Biochemist: Our target is a hemerythrin-like domain-containing protein, and the binder is a 65-residue minibinder.

Target sequence: MTQILPLAGVEFLDDATRPPPVALENVTEEQRQPGLHLRMVHDHLRHNMRTLGKLIERAKAGSVTAAQIEAETSELAIVANYRRFGNLCGQHCQIVNTHHSIEDYAIFPALAEQGEAFRKIADRLRAEHVVVHELLVRLVDALNTLAADPTPTNFETTLTIYHALERVLLSHLGYEEDAMGDALGYFSIGA

Starting binder: SLTRHQRRVIRKLARVVARFAEDHRAENGRPMNDADFAFLRADLRTYYSRRIIRNAHALYFRNAQ

Predicted structure:
Amino acid sequence: MTQILPLAGVEFLDDATRPPPVALENVTEEQRQPGLHLRMVHDHLRHNMRTLGKLIERAKAGSVTAAQIEAETSELAIVANYRRFGNLCGQHCQIVNTHHSIEDYAIFPALAEQGEAFRKIADRLRAEHVVVHELLVRLVDALNTLAADPTPTNFETTLTIYHALERVLLSHLGYEEDAMGDALGYFSIGA
Amino acid sequence: SLTRHQRRVIRKLARVVARFAEDHRAENGRPMNDADFAFLRADLRTYYSRRIIRNAHALYFRNAQ
Repeated sequence: MTQILPLAGVEFLDDATRPPPVALENVTEEQRQPGLHLRMVHDHLRHNMRTLGKLIERAKAGSVTAAQIEAETSELAIVANYRRFGNLCGQHCQIVNTHHSIEDYAIFPALAEQGEAFRKIADRLRAEHVVVHELLVRLVDALNTLAADPTPTNFETTLTIYHALERVLLSHLGYEEDAMGDALGYFSIGA
Repeated sequence: SLTRHQRRVIRKLARVVARFAEDHRAENGRPMNDADFAFLRADLRTYYSRRIIRNAHALYFRNAQ
């Protein structure tokens, strides 16, 4: 047994070490709009994350029920749930990775140009993206293992990774909104 | 017409589109198709207007020829 802890080796960051948001003076209502739009996009990511969690929990409940009834019927229900998980998780991972890549390549460099305090925020946001990406990769791998072998242990592994990803992603999105939202409009980042 | 700032944003974004295309090929073993580009354009709407996105994609495709 080379590893029995699904989060071993993840380099989690301490939220308390986040550079604080920079106070911006005289942000107009028009300038706040890009940050409000970012919150709307992030709300879709939050919804997708919660939907994935609900699907994992329903599959776990069905797997327990299947252990109490005919294997053939249970197998078909499990397969249908896992195919649905694969599609949703794949779409969610692609959306999150693309969102972070746009930020890493285009948005965070523009933010960093605005000063040292913003550079520290951009560097921290990029470092958080690395942790999110690692957890997404592990979640996909865990869901693939679960689809092939739906045991209680594999459900526990998947849920452990899912809950870590949920906590890290939701915290990251909130920090990004607080630290960068007004700056998007204030400095005309993107457009 | 496009401002000087908008033209600079378009050039930078075209390079981002190129990076996405390179990463996509590396990860999936195939070039981006029309659906993949539509997906990218939708995600870019988080930060960019439709006008900026269209011009950046047009520039990317001109450079790829």

Where do they meet?

Structural biologist: The site spans the target's helical stretches around H37 to V41 and Q94 to I107, plus the end of the chain shown. The binder faces it mainly with helices 1 and 2 and the following loop. All structures and binding outcomes here come from computation, not experiment.

Biochemist: What happens with the first step, D43->L + Y47->E?

Structural biologist: Predicted binding is much weaker. Both positions lie in binder helix 2. D43 touches target T98 and I102, while Y47 nestles among target residues including L38, I102, I107 and L184. The variant has no reliable placement. A charge in that greasy pocket is a plausible cause, but this pair cannot separate the mutations.

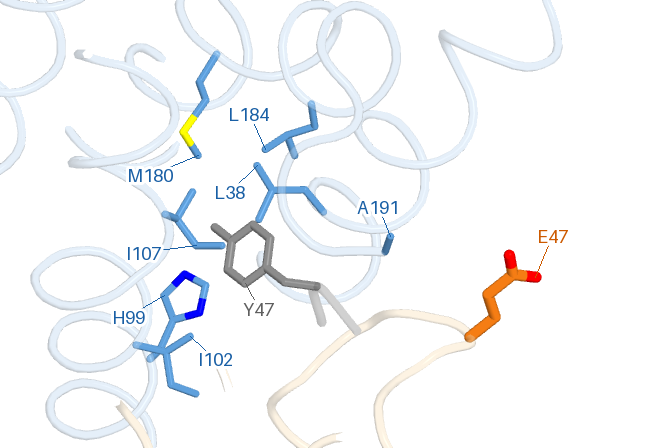
Y47->E overlaid on the earlier pose near target L38, I102, I107 and L184, with the old side chain gray, the new one orange and target residues blue. These views use one predicted model apiece and draw its polar contacts as dashes; some don't hold up in repeat predictions, and the text doesn't count them.

Biochemist: And T46->N, also in helix 2?

Structural biologist: It gives much weaker predicted binding. Either residue touches target V41, though binder Y47 loses its contact with target M180. Threonine's methyl group may suit a valine neighbour better than a polar amide does.

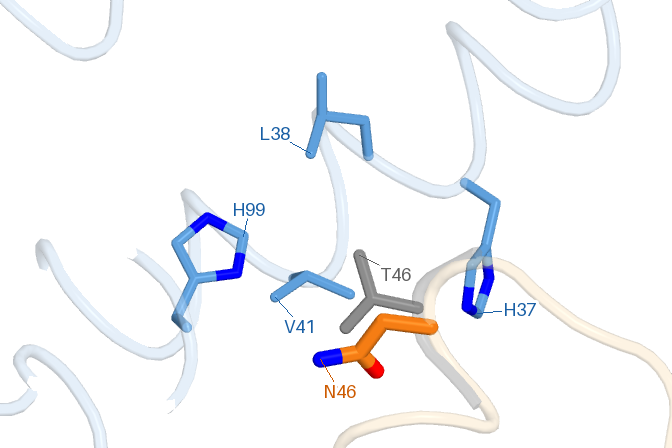
T46->N beside target H37, L38, V41 and H99.

Biochemist: What about a larger ring, F39->W?

Structural biologist: Predicted binding is about the same, so the start remains the current lead. This helix 2 position keeps target I95 and trades Q94 for T98, suggesting that either aromatic side chain can cover the patch.

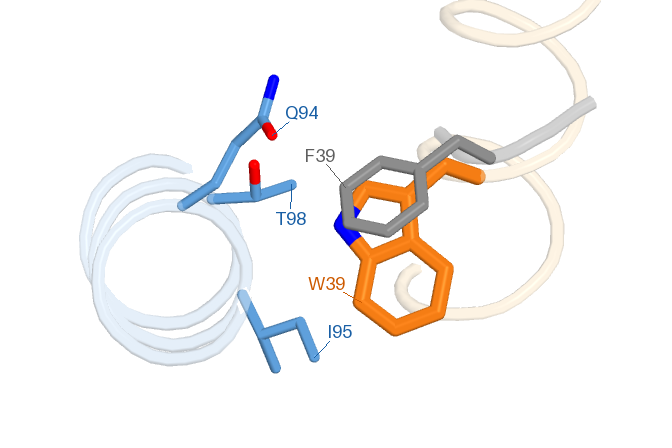
F39->W with target Q94, I95 and T98.

Biochemist: How does Y47->F + F61->E fare?

Structural biologist: Predicted binding is much stronger, and this becomes the current lead. F47 gives up tyrosine's hydrogen bond to target E103 and its M180 contact, but keeps the rest of the pocket and the backbone hydrogen bond with target A191. Binder H5 now touches target S188 and hydrogen-bonds to its backbone, and binder V9 reaches A191. Position 61, in helix 3, has no lasting target contact either way. The pocket may prefer a less polar ring, though neither mutation can take sole credit.

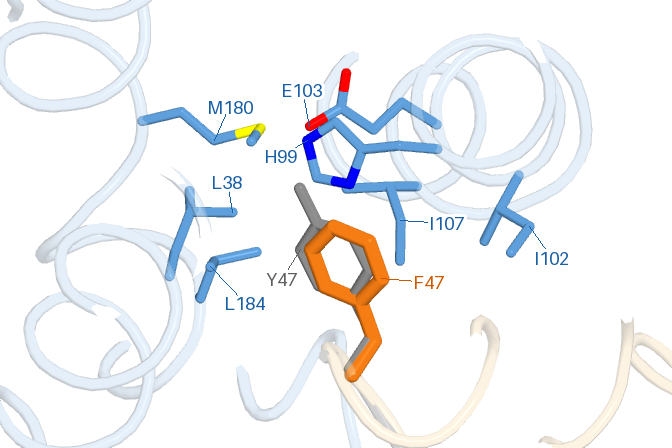
Y47->F among target L38, H99, I102, E103, I107, M180 and L184.

Biochemist: What does K12->L + F20->W do in helix 1?

Structural biologist: Modelled binding becomes much weaker. In the current lead, K12 forms a salt bridge with target E113, and F20 lies against target T98, S101, I102 and Y105. The variant cannot be placed with confidence. Tryptophan might be too bulky, but the two effects are entangled.

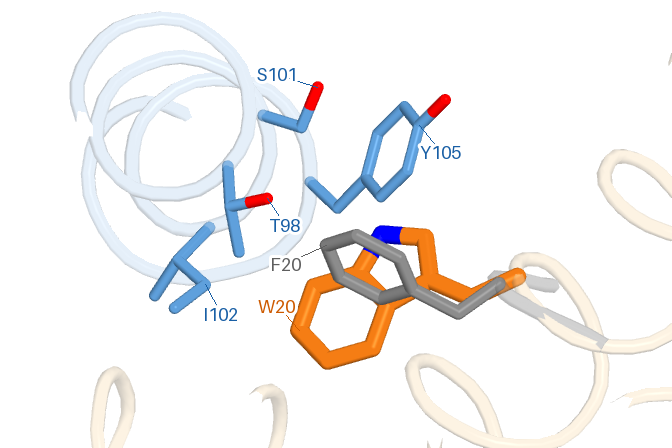
F20->W overlaid on the earlier pose, with target T98, S101, I102 and Y105.

Biochemist: And F20->L alone?

Structural biologist: Predicted binding is essentially unchanged, and F20 stays. Leucine keeps target S101 and Y105 but loses T98 and I102. Around target A191, binder S49 gains a hydrogen bond while V9 and I52 lose contact. A smaller hydrophobic residue appears adequate.

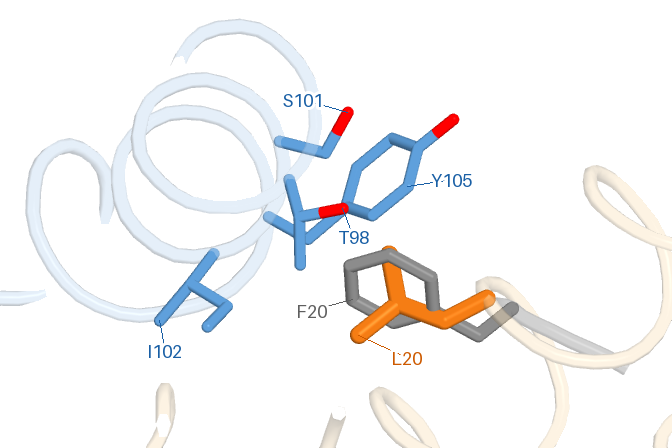
F20->L beside target T98, S101, I102 and Y105.

Biochemist: How about F20->M?

Structural biologist: Again, predicted binding holds level. Flexible methionine reaches target S101, I102 and Y105, missing T98, and binder V9 and I52 again lose target A191. It seems to cover enough of the same surface, but is not carried forward.

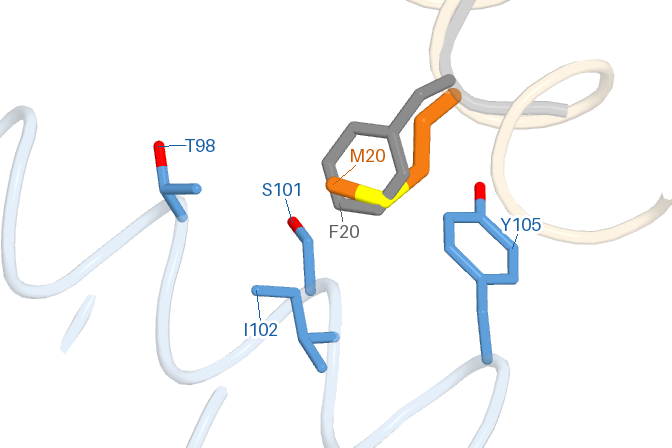
F20->M against target T98, S101, I102 and Y105.

Biochemist: Back in helix 2, what comes of L44->F?

Structural biologist: Much weaker predicted binding. Both side chains rest on target I102, so the contacts alone don't explain it. Perhaps the rigid ring fits less well than branched leucine.

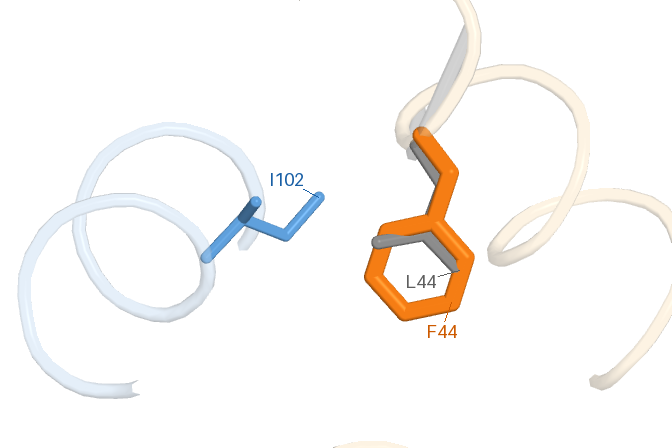
L44->F next to target I102.

Biochemist: And L44->Q?

Structural biologist: Binding is predicted to be much weaker here too. Leucine's contact with target I102 gives way to an uncertain arrangement. With both an aromatic and a polar replacement faring poorly, I infer that shape and hydrophobicity each matter.

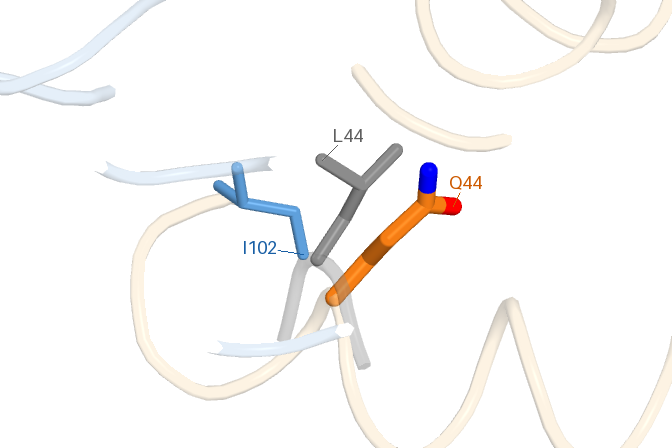
L44->Q next to target I102.

Biochemist: What is the effect of D23->L?

Structural biologist: It makes predicted binding much weaker. D23, in helix 1, hydrogen-bonds to target Y105, which leucine's side chain cannot do. That bond may help orient the helix, although the variant yields no dependable complex to inspect.

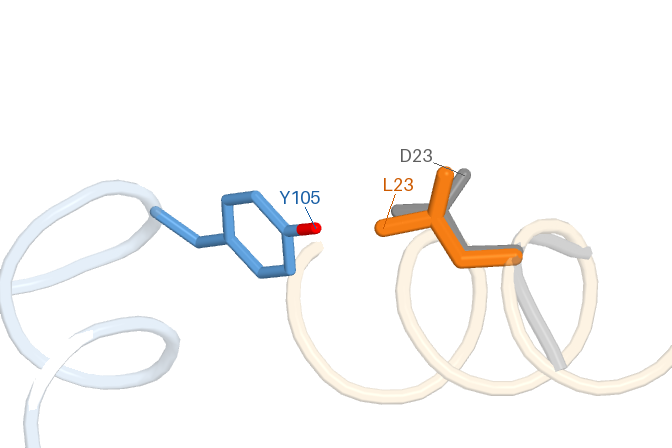
D23->L overlaid on the earlier pose beside target Y105.

Biochemist: What about Y48->L + S49->F in the binder's loop?

Structural biologist: Expected binding is much weaker. Y48 normally leans on target I107, G190 and A191, while S49 pairs backbone to backbone with A191. The variant's position is unresolved. Either mutation could disturb how the loop meets the target's tail.

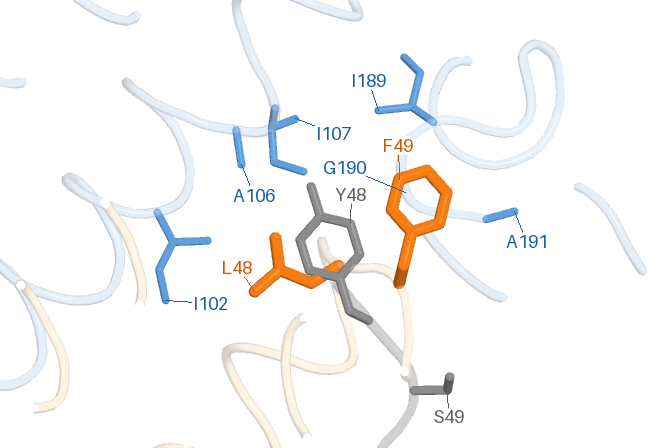
Y48->L + S49->F near target I107, I189, G190 and A191.

Biochemist: How does F47->Q compare with the current lead?

Structural biologist: Its predicted binding is much weaker, with no trustworthy placement. Phenylalanine fills the pocket lined by target L38, I102, I107 and L184. Glutamine is smaller and polar, and probably cannot replace that ring, which also fits the earlier pair containing glutamate here.

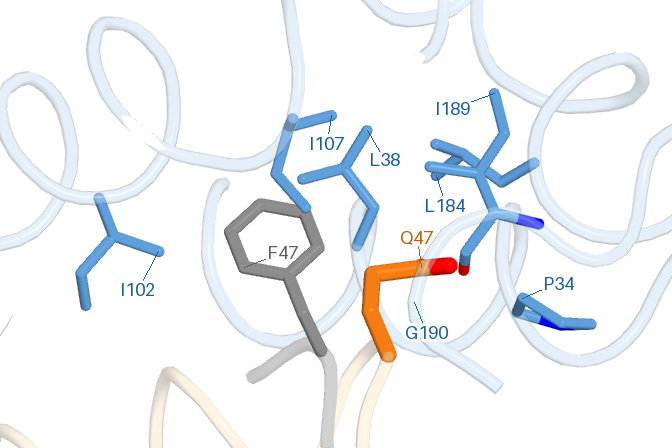
F47->Q among target L38, I102, I107 and L184.

Biochemist: And V16->Y + Y48->L?

Structural biologist: This step leaves predicted binding much weaker. V16, in helix 1, sits against target Y105 and A106, and Y48 links target I107 with the tail. The new contacts are too uncertain to read. Both pairs containing Y48->L do poorly, but it never appears alone, and tyrosine could also crowd position 16.

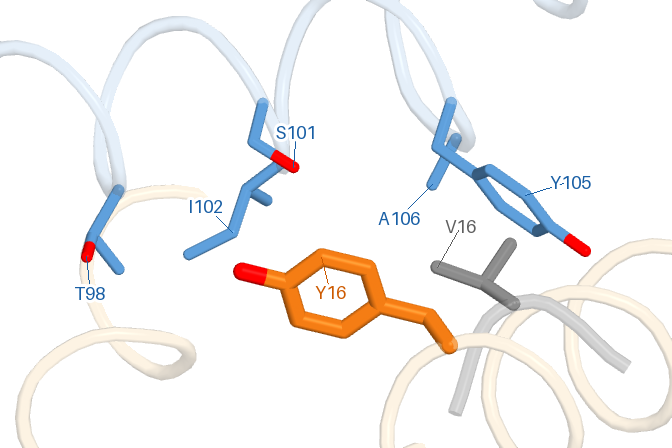
V16->Y near target I102, Y105 and A106.

Biochemist: What happens with K12->M?

Structural biologist: Predicted binding is stronger, and the mutation joins the current lead. The salt bridge to target E113 is replaced by a contact with target A106. Exposed salt bridges often contribute little because water competes for the charges, so covering a small nonpolar patch may be worth more.

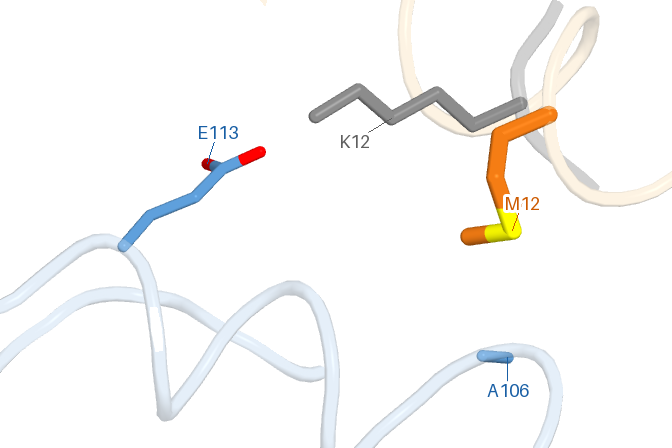
K12->M with target A106 and E113.

Biochemist: On that background, what does F20->Y do?

Structural biologist: Computed binding is much weaker. Tyrosine hydrogen-bonds to target S101 and keeps Y105, but loses T98 and I102, and the binder shifts. Binder R8 and M12 gain contacts, while the bond from binder H5 to target S188 disappears, as do the contacts of binder V9 with target A191 and binder F39 with target I95. Accommodating the hydroxyl apparently costs more than its bond returns.

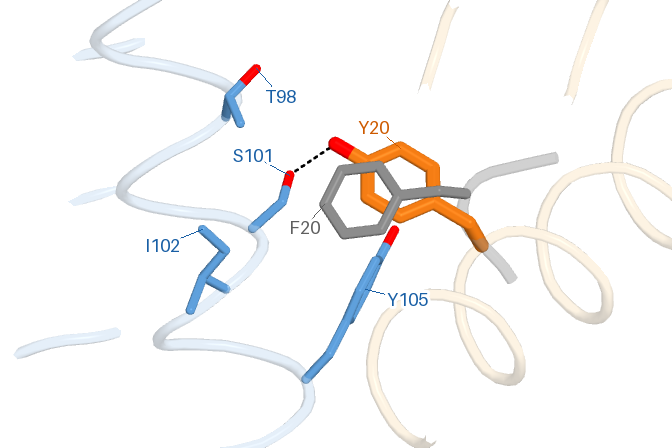
F20->Y beside target T98, S101, I102 and Y105.

Biochemist: And D43->M?

Structural biologist: That gives stronger predicted binding and a new current lead. Aspartate touches only target T98 at this stage, whereas methionine reaches I95, T98 and H99. The gain could come from broader packing or from removing a charge that is costly to bury.

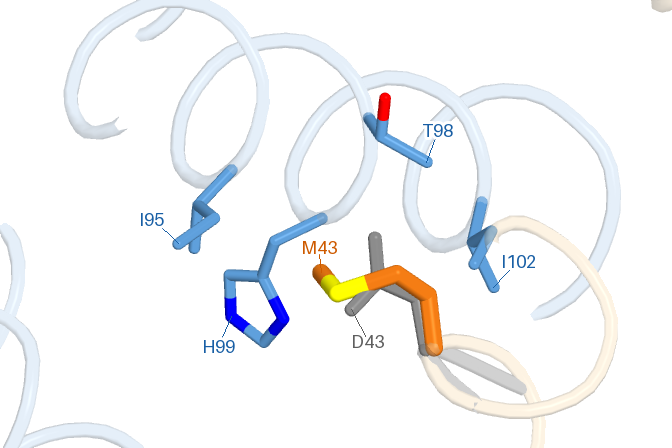
D43->M with target I95, T98, H99 and I102.

Biochemist: What about R45->T in helix 2?

Structural biologist: Predicted binding hardly moves, so R45 stays. Both residues only graze target H37, suggesting that this side chain contributes little to the interface.

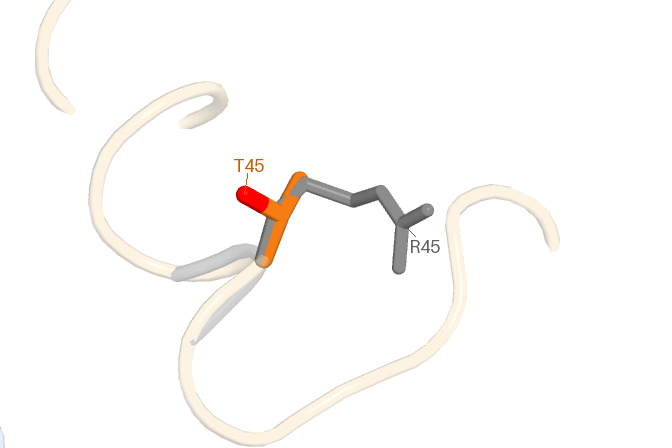
R45->T, with no target residue near enough to draw.

Biochemist: How does M43->Q turn out?

Structural biologist: Predicted binding is similar, and M43 is retained. Glutamine touches only target T98, losing I95 and H99 without a clear penalty. Methionine's extra contacts therefore don't readily explain its advantage over aspartate; being uncharged may matter more.

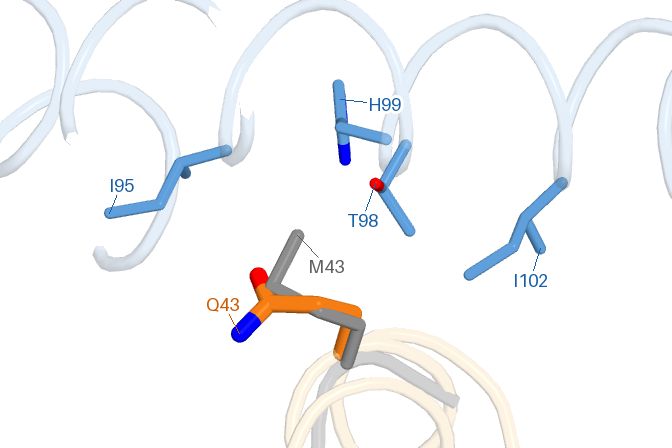
M43->Q with target I95, T98, H99 and I102.

Biochemist: Which design is best overall?

Structural biologist: The one carrying K12->M + D43->M + Y47->F + F61->E. Its predicted binding is much stronger than the start's, and its interface is modelled with confidence.

Final binder: SLTRHQRRVIRMLARVVARFAEDHRAENGRPMNDADFAFLRAMLRTFYSRRIIRNAHALYERNAQ

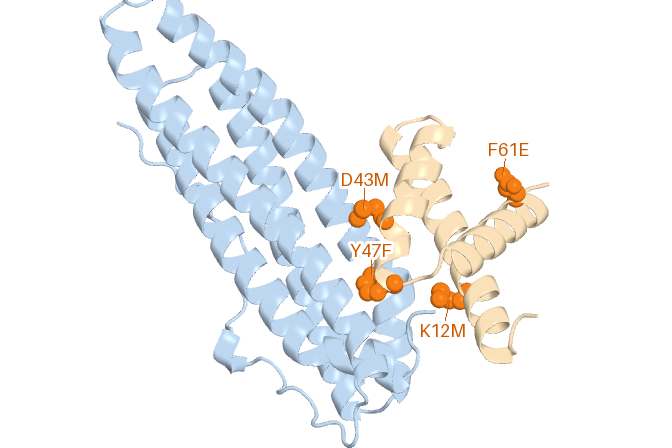
The whole final complex, with the target pale blue, the binder pale orange and the side chains that differ from the start as orange spheres.

Biochemist: So what does this target want from a binder?

Structural biologist: The predictions favor a well-fitted hydrophobic face around target I102. On binder helix 2, that means phenylalanine at 47 for the pocket, leucine at 44, threonine at 46, an aromatic residue at 39, and uncharged methionine or glutamine at 43. On helix 1, they favor methionine at 12 against target A106, phenylalanine, leucine or methionine at 20, and aspartate at 23 to bond with target Y105. The best design also keeps V16 against that helix and holds the target's tail through H5, Y48 and the backbones of F47 and S49, though the separate roles of these contacts are untested.

The predictions argue against glutamine at binder position 44 or 47, phenylalanine at 44, asparagine at 46, tyrosine at 20 and leucine at 23. Glutamate at 47, tryptophan at 20, bulky rings at 16 or 49, and leucine at 48 also call for caution, on the less direct evidence of paired mutations.